# Shaping a minibinder for a DeoR family regulator

A tryptophan in a loop, flanked by tyrosines, was the landmark of the binding site on this target, a bacterial transcriptional regulator of the DeoR family.

Target sequence: MEARGGEDVGAAERRQQILELLCQRRKETVSNLAAELGVCERTIRRDIEMLTLQYPIETVCGRYGGGVKLADWYYQGRRRLTPRQTALLRRLAAGLQGEDLEDMNQILVQFAS

Starting minibinder, 79 residues: SSPVPIIREAMRILMGGREPSKRERKLQRKFLRIIRRFEREGVTERGVRRLERIAYELFGEESKEFMRWVKRVLKHLEQ

Computed backbone of the complex, before any changes:
Amino acid sequence: MEARGGEDVGAAERRQQILELLCQRRKETVSNLAAELGVCERTIRRDIEMLTLQYPIETVCGRYGGGVKLADWYYQGRRRLTPRQTALLRRLAAGLQGEDLEDMNQILVQFAS
Amino acid sequence: SSPVPIIREAMRILMGGREPSKRERKLQRKFLRIIRRFEREGVTERGVRRLERIAYELFGEESKEFMRWVKRVLKHLEQ
Repeated sequence: MEARGGEDVGAAERRQQILELLCQRRKETVSNLAAELGVCERTIRRDIEMLTLQYPIETVCGRYGGGVKLADWYYQGRRRLTPRQTALLRRLAAGLQGEDLEDMNQILVQFAS
Repeated sequence: SSPVPIIREAMRILMGGREPSKRERKLQRKFLRIIRRFEREGVTERGVRRLERIAYELFGEESKEFMRWVKRVLKHLEQ
């Protein structure tokens, strides 16, 4: 059986970037994703199709044309610190050193909002 | 591959990561059992309506968006 065209590391990395952008911006258009990531819209649509098999991504229709977003229930329920919790931890980090500071920074990188 | 694990994880997220009650666990198991039957025997409208009722019982109004996504996953399964 001929192997399908391989998914290279670049494609997987691009899909992760799309997911991160949707987390940061709430939603985006296919056109903007294509422009920002340097690929055509068909490639972005294919990426979204693959991502939706693992993440609840919705297409959004409206007066501004087509777009994509993470479903509200998923976006709200994913594990993230609130802005208030993030601000608290950043304040507390100012008093930390060594391993404790490194651990706090890692927590903030992973979970801050 | 099977959509059961991703659907199970999505239901855990909708529960807010809290421990489901005994009733909620029964409903989740029934939901996944229907998904597994779809994998073997194909998707039916009756089965989808049962999934919608279970999801509404579990998640209320949030079940609408959840089920829109589940239906897309099921459509891909049929391809």

Binder helices 1 and 4 met that tryptophan, W73, and the target stretch from T52 to E58, which ran from a helix through a loop into a strand. All structures and binding outcomes here were computed, not measured. Each variant was compared with the best so far, called the working design.

## 1. A10I and R72L

Binder A10, in helix 1, lay against target W73, while R72, in helix 4, hydrogen-bonded to target T52 and the I57 backbone. The prediction for A10I with R72L was a setback. No reliable pose emerged, but leucine could not have supplied arginine's side-chain hydrogen bonds.

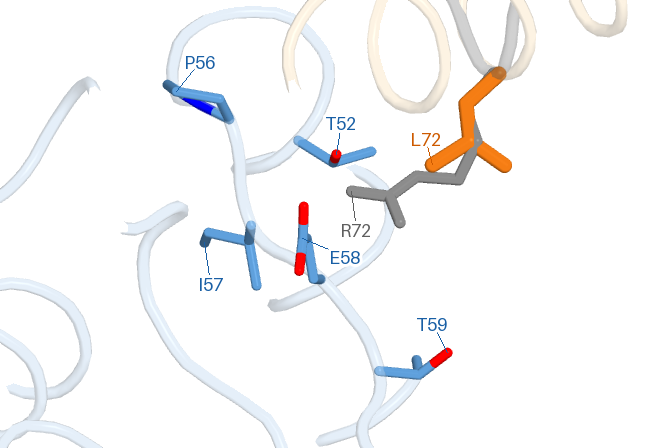
R72L overlaid on the earlier pose, with the old side chain gray, the new one orange, and target T52, I57 and their neighbours blue. Only one of the repeated predictions is pictured each time, with dashes for its possible hydrogen bonds; a bond that most other predictions lack is treated as absent in the text.

## 2. I6M and R72E

I6M altered a helix 1 contact with target Q54, and R72E reversed the charge facing target T52 and I57. The pair compromised predicted affinity, and the binder's placement was uncertain. Glutamate cannot donate a hydrogen bond to a backbone carbonyl, which may have contributed.

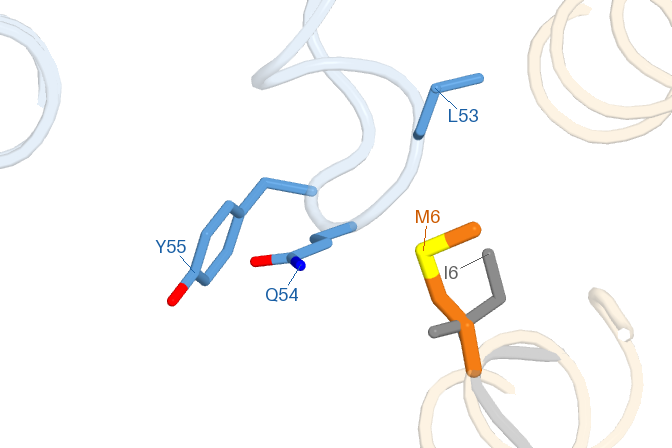
I6M overlaid on the earlier pose, near target L53, Q54 and Y55.

## 3. R72K and K75R

R72K shortened the side chain bonded to target T52 and I57, while K75R changed a helix 4 residue with no lasting target contact. This design was modelled as a tighter binder and became the working design.

K72 only grazed target T52, L53 and I57, R75 found no steady partner, and binder R12 now touched target R79. These contacts did not clearly explain the gain.

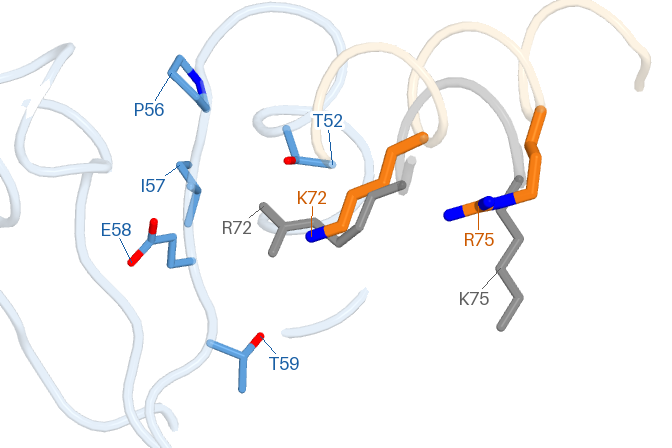
R72K and K75R, with target T52 and P56 to T59.

## 4. I13L and E65K

Binder I13, in helix 1, touched target W73, Y74, G77 and R78. Binder E65, in helix 4, rested on W73 near the target's like-charged E58. With I13L and E65K in place, predicted binding fell.

L13 kept only Y74 and G77, K65 scarcely reached E58, and binder E9 and R12 lost target R79. Reduced contact probably outweighed any relief of repulsion.

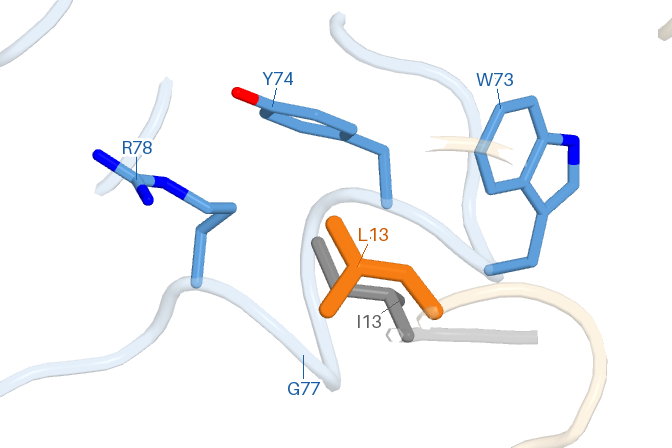
I13L beside target W73, Y74, G77 and R78.

## 5. E9T and W69H

Binder E9, in helix 1, formed a salt bridge with target R79. Binder W69, in helix 4, lay against target Y55, P56 and W73 and hydrogen-bonded to the T52 backbone. After E9T and W69H, computed binding deteriorated sharply, leaving no dependable pose. Histidine probably filled tryptophan's space poorly, though losing the acid may also have mattered.

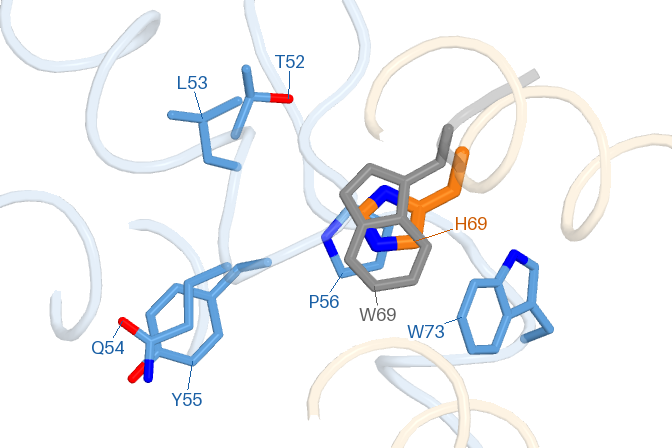
W69H among target T52 to P56 and W73.

## 6. L14T and E65Q

L14T made a helix 1 contact with target W73 smaller and more polar, while E65Q removed the charge near target E58. The prediction was reduced binding. The complex could not be placed with confidence, so poorer nonpolar cover for W73 was only a possible cause.

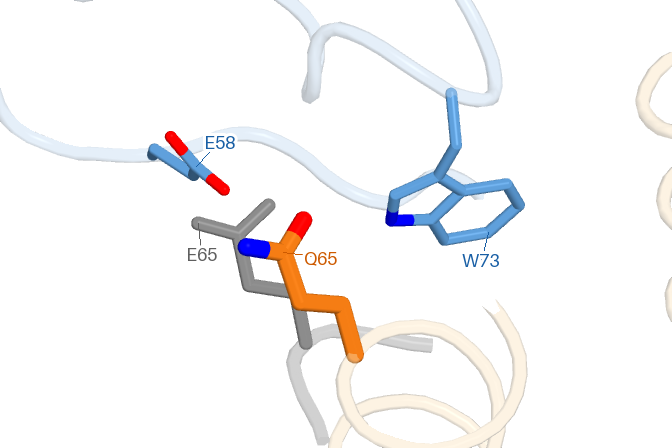
E65Q with target E58 and W73.

## 7. I13L and F66R

I13L changed the residue touching target W73, Y74, G77 and R78, and F66R replaced a helix 4 ring resting on W73. The result was a large predicted setback, without a trustworthy pose. I13L had also appeared in the milder loss of design 4, so suspicion fell on trading F66's ring for a charge.

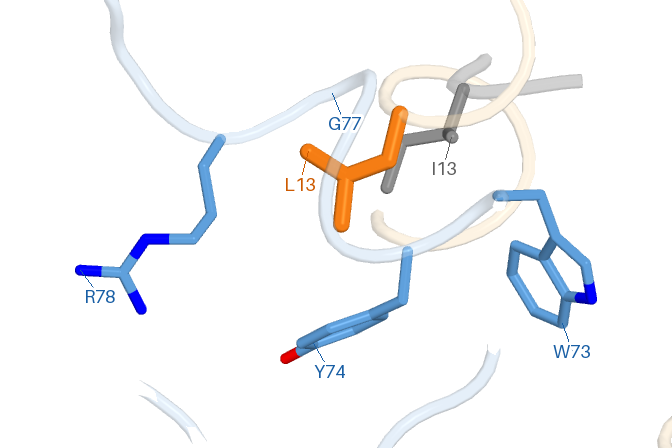
I13L near target W73, Y74, G77 and R78.

## 8. L14I

Binder L14 leaned on target W73. The single change L14I boosted predicted affinity and was carried forward.

I14 still touched W73. Binder R68 gained a salt bridge with target E58, although binder E65 now sat near the target's acidic D72. Isoleucine branches closer to the backbone and may have adjusted the fit while keeping the contact nonpolar.

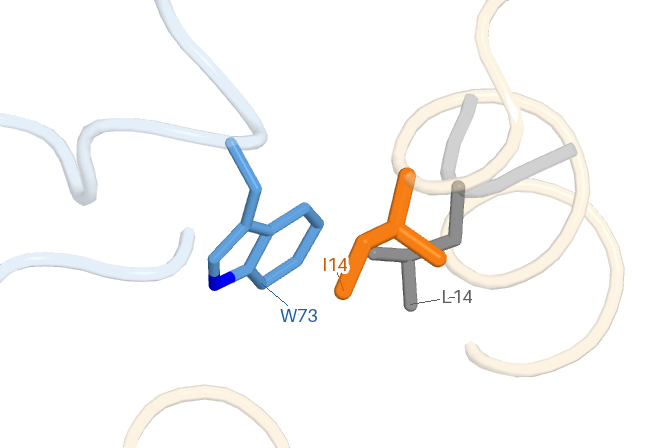
L14I beside target W73.

## 9. I13K

I13K put a charge where binder I13 had touched target W73, Y74 and G77. The design was predicted to bind far more loosely than the working design. No pose was secure, but this lone change suggested that the aromatic patch tolerated lysine poorly, perhaps also because target R78 was nearby.

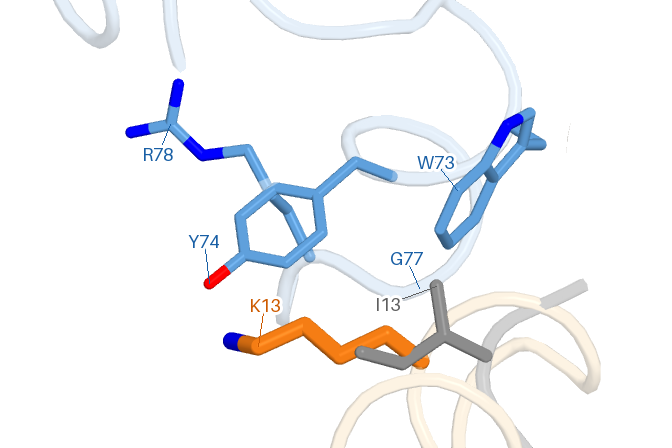
I13K with target W73, Y74, G77 and R78.

## 10. E9D and F66E

Binder E9 paired with target R79, and binder F66 lay on target W73. With E9D and F66E in place, predicted binding fell steeply, and the arrangement was unresolved. As in design 7, a charge at position 66 probably suited W73 badly, although the shorter aspartate could have shared the blame.

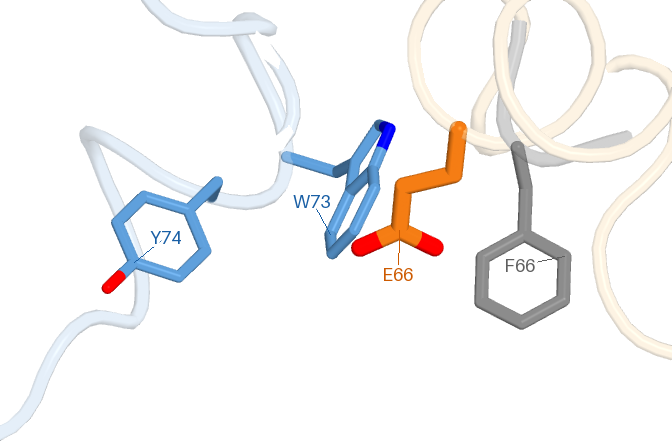
F66E overlaid on the earlier pose, near target W73 and Y74.

## 11. A10N and E65S

Binder A10 touched target W73, while binder E65 pressed against target E58, A71 and W73, its charge close to E58 and D72. With A10N and E65S, computed binding improved, and both changes were kept.

N10 retained the W73 contact and hydrogen-bonded to the target's Q54 backbone, while S65 hydrogen-bonded to E58 and W73. New bonds and less repulsion apparently outweighed losses elsewhere, including the salt bridge from binder E9 to target R79.

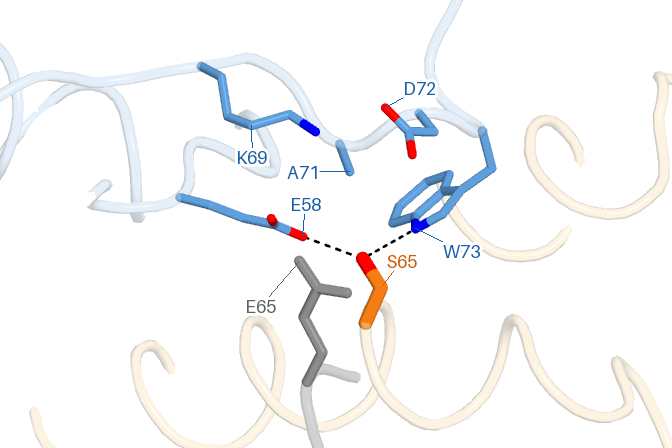
E65S among target E58, K69, A71, D72 and W73.

## 12. S65W and F66I

S65W replaced the serine bonded to target E58 and W73, and F66I removed the neighbouring ring on W73. The prediction was greatly reduced binding, with no convincing pose. Tryptophan may have been too bulky for the serine's place, and isoleucine may have covered W73 less well.

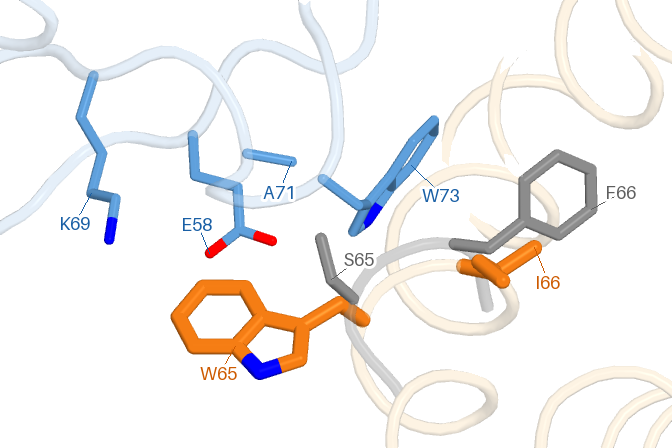
S65W and F66I with target E58, K69, A71 and W73.

## 13. I13M and K72E

Binder I13 now touched target Y74, while binder K72 lay against target T52 and hydrogen-bonded to the I57 backbone. I13M with K72E amounted to a predicted setback.

M13 reached target G77 and R78 as well as Y74, but E72 only brushed T52. The lost backbone bond was the likelier cause, consistent with designs 1 and 2.

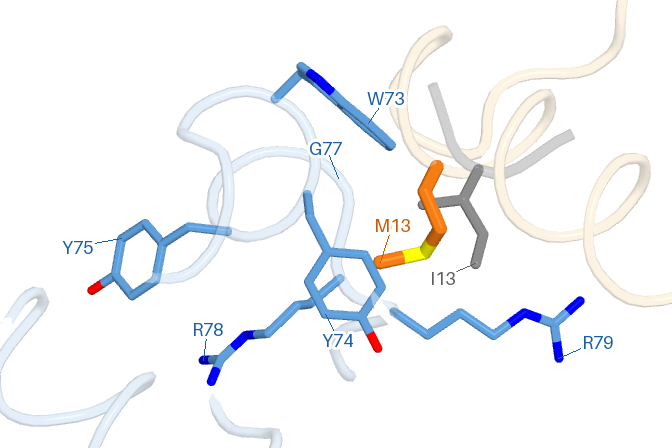
I13M beside target W73 to Y75 and G77 to R79.

## 14. I6F and R68H

Binder I6 touched target Q54, and R68, in helix 4, formed a salt bridge with target E58. Together, I6F and R68H raised predicted affinity and entered the working design.

F6 stayed on Q54, which binder W69 now also touched, while H68 made no persistent contact. The broader ring at position 6 may have improved packing, though neither change was tested alone.

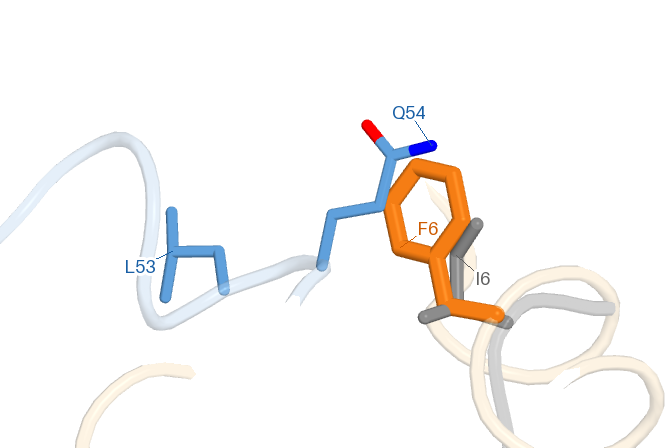
I6F with target L53 and Q54.

## 15. F6W and V73T

F6W enlarged the ring on target Q54, and V73T added polarity to a helix 4 contact with target L53. The design was modelled as a looser binder.

W6 kept Q54 and binder I13 gained target W73 and Y75, but binder T73 only skimmed target T52 and L53. Weaker nonpolar packing against L53 was a plausible cause.

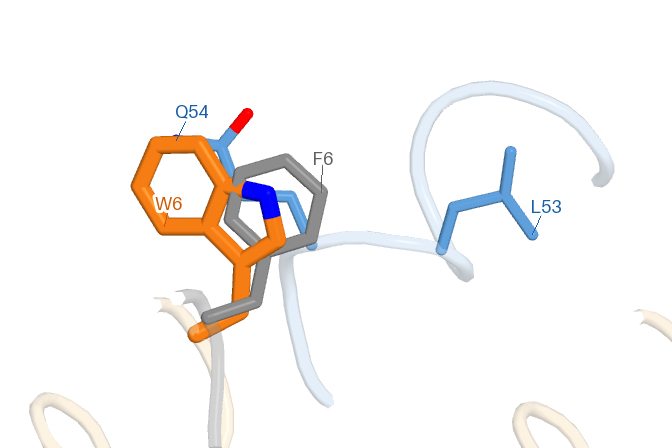
F6W with target L53 and Q54.

## 16. N10Y and S65I

Binder N10 hydrogen-bonded to the target's Q54 backbone and touched W73, while binder S65 bonded to target E58 and W73. With N10Y and S65I in place, predicted binding dropped sharply. No clear pose resulted, but the larger side chains probably sacrificed those bonds and crowded W73.

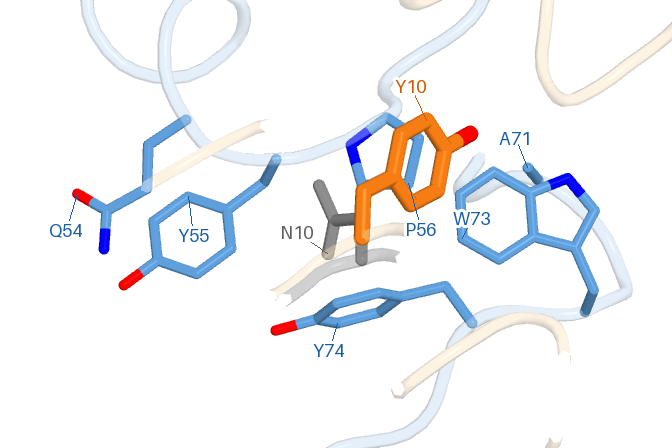
N10Y overlaid on the earlier pose, near target Q54 to P56, W73 and Y74.

## 17. I13T and E62F

Binder I13 rested on target Y74, and E62, in helix 4, hardly reached target W73. After I13T and E62F, computed binding was essentially unchanged, and neither change was kept.

T13 touched target Y74 and G77, F62 settled on W73, binder F6 reached target L53, and the E9 salt bridge to target R79 returned. The contacts did not explain why no gain followed, though new repulsion between binder R12 and R79 may have contributed.

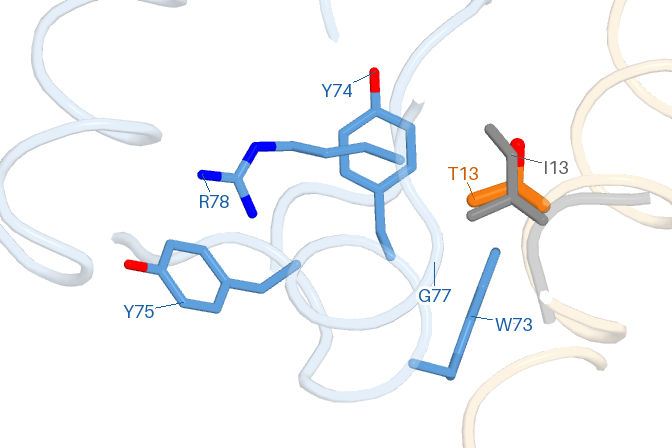
I13T beside target W73 to Y75, G77 and R78.

## 18. F6Y and I13P

F6Y added a hydroxyl to the ring on target Q54, and I13P replaced the residue on target Y74. The prediction was weaker binding.

Both contacts survived, and binder N10 also reached Y74, so the contacts offered no explanation. Proline lacks a backbone amide hydrogen and may have strained helix 1.

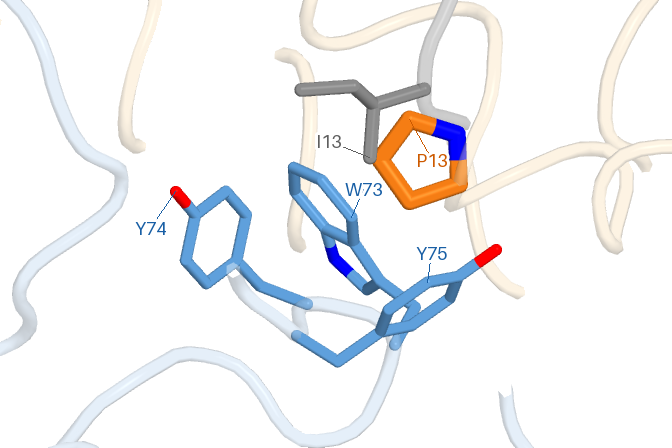
I13P with target W73, Y74 and Y75.

## 19. F6M and S65E

F6M removed the ring on target Q54, and S65E restored an acid where serine had bonded to target E58 and W73. This was a large predicted setback.

M6 kept Q54, but binder W69 lost it. E65 gained a salt bridge with target K69 and a hydrogen bond to the target's D72 backbone, yet sat near the negative charges of E58 and D72. Repulsion and poorer packing at Q54 probably outweighed those gains.

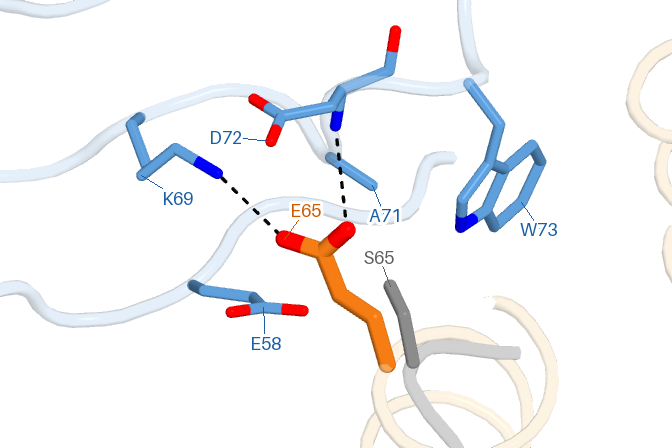
S65E among target E58, K69, A71, D72 and W73.

## What this target wanted from a binder

Design 14 was the best overall, with a confidently modelled interface and far better predicted binding than the start. It carried I6F, A10N, L14I, E65S, R68H, R72K and K75R.

Final sequence: SSPVPFIRENMRIIMGGREPSKRERKLQRKFLRIIRRFEREGVTERGVRRLERIAYELFGEESKSFMHWVKKVLRHLEQ

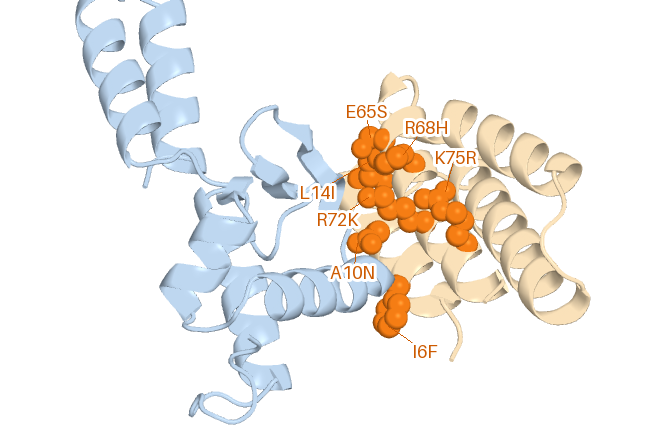
The final complex, with the target pale blue, the binder pale orange and side chains differing from the start as orange spheres.

Around target W73 and Y74, the predictions favored nonpolar binder residues: isoleucine at 13 and 14 and phenylalanine at 66. Beside these they favored compact, neutral hydrogen-bonding groups, with asparagine at 10 for the target's Q54 backbone and serine at 65 for target E58 and W73.

Along target T52 to I57, they favored phenylalanine at 6 against Q54, tryptophan at 69 across Q54 to P56, and lysine at 72 reaching the I57 backbone. Binder V73 and H76 covered target L53, while the salt bridges from binder positions 9 and 68 appeared dispensable.

Most changes came in pairs, so only the preferences for isoleucine over lysine at 13 and over leucine at 14 were isolated. With that caution, the predictions argued against lysine or proline at binder position 13, charge at 66, bulk at 10, bulk or charge at 65, a smaller ring at 69, and an acid at 72.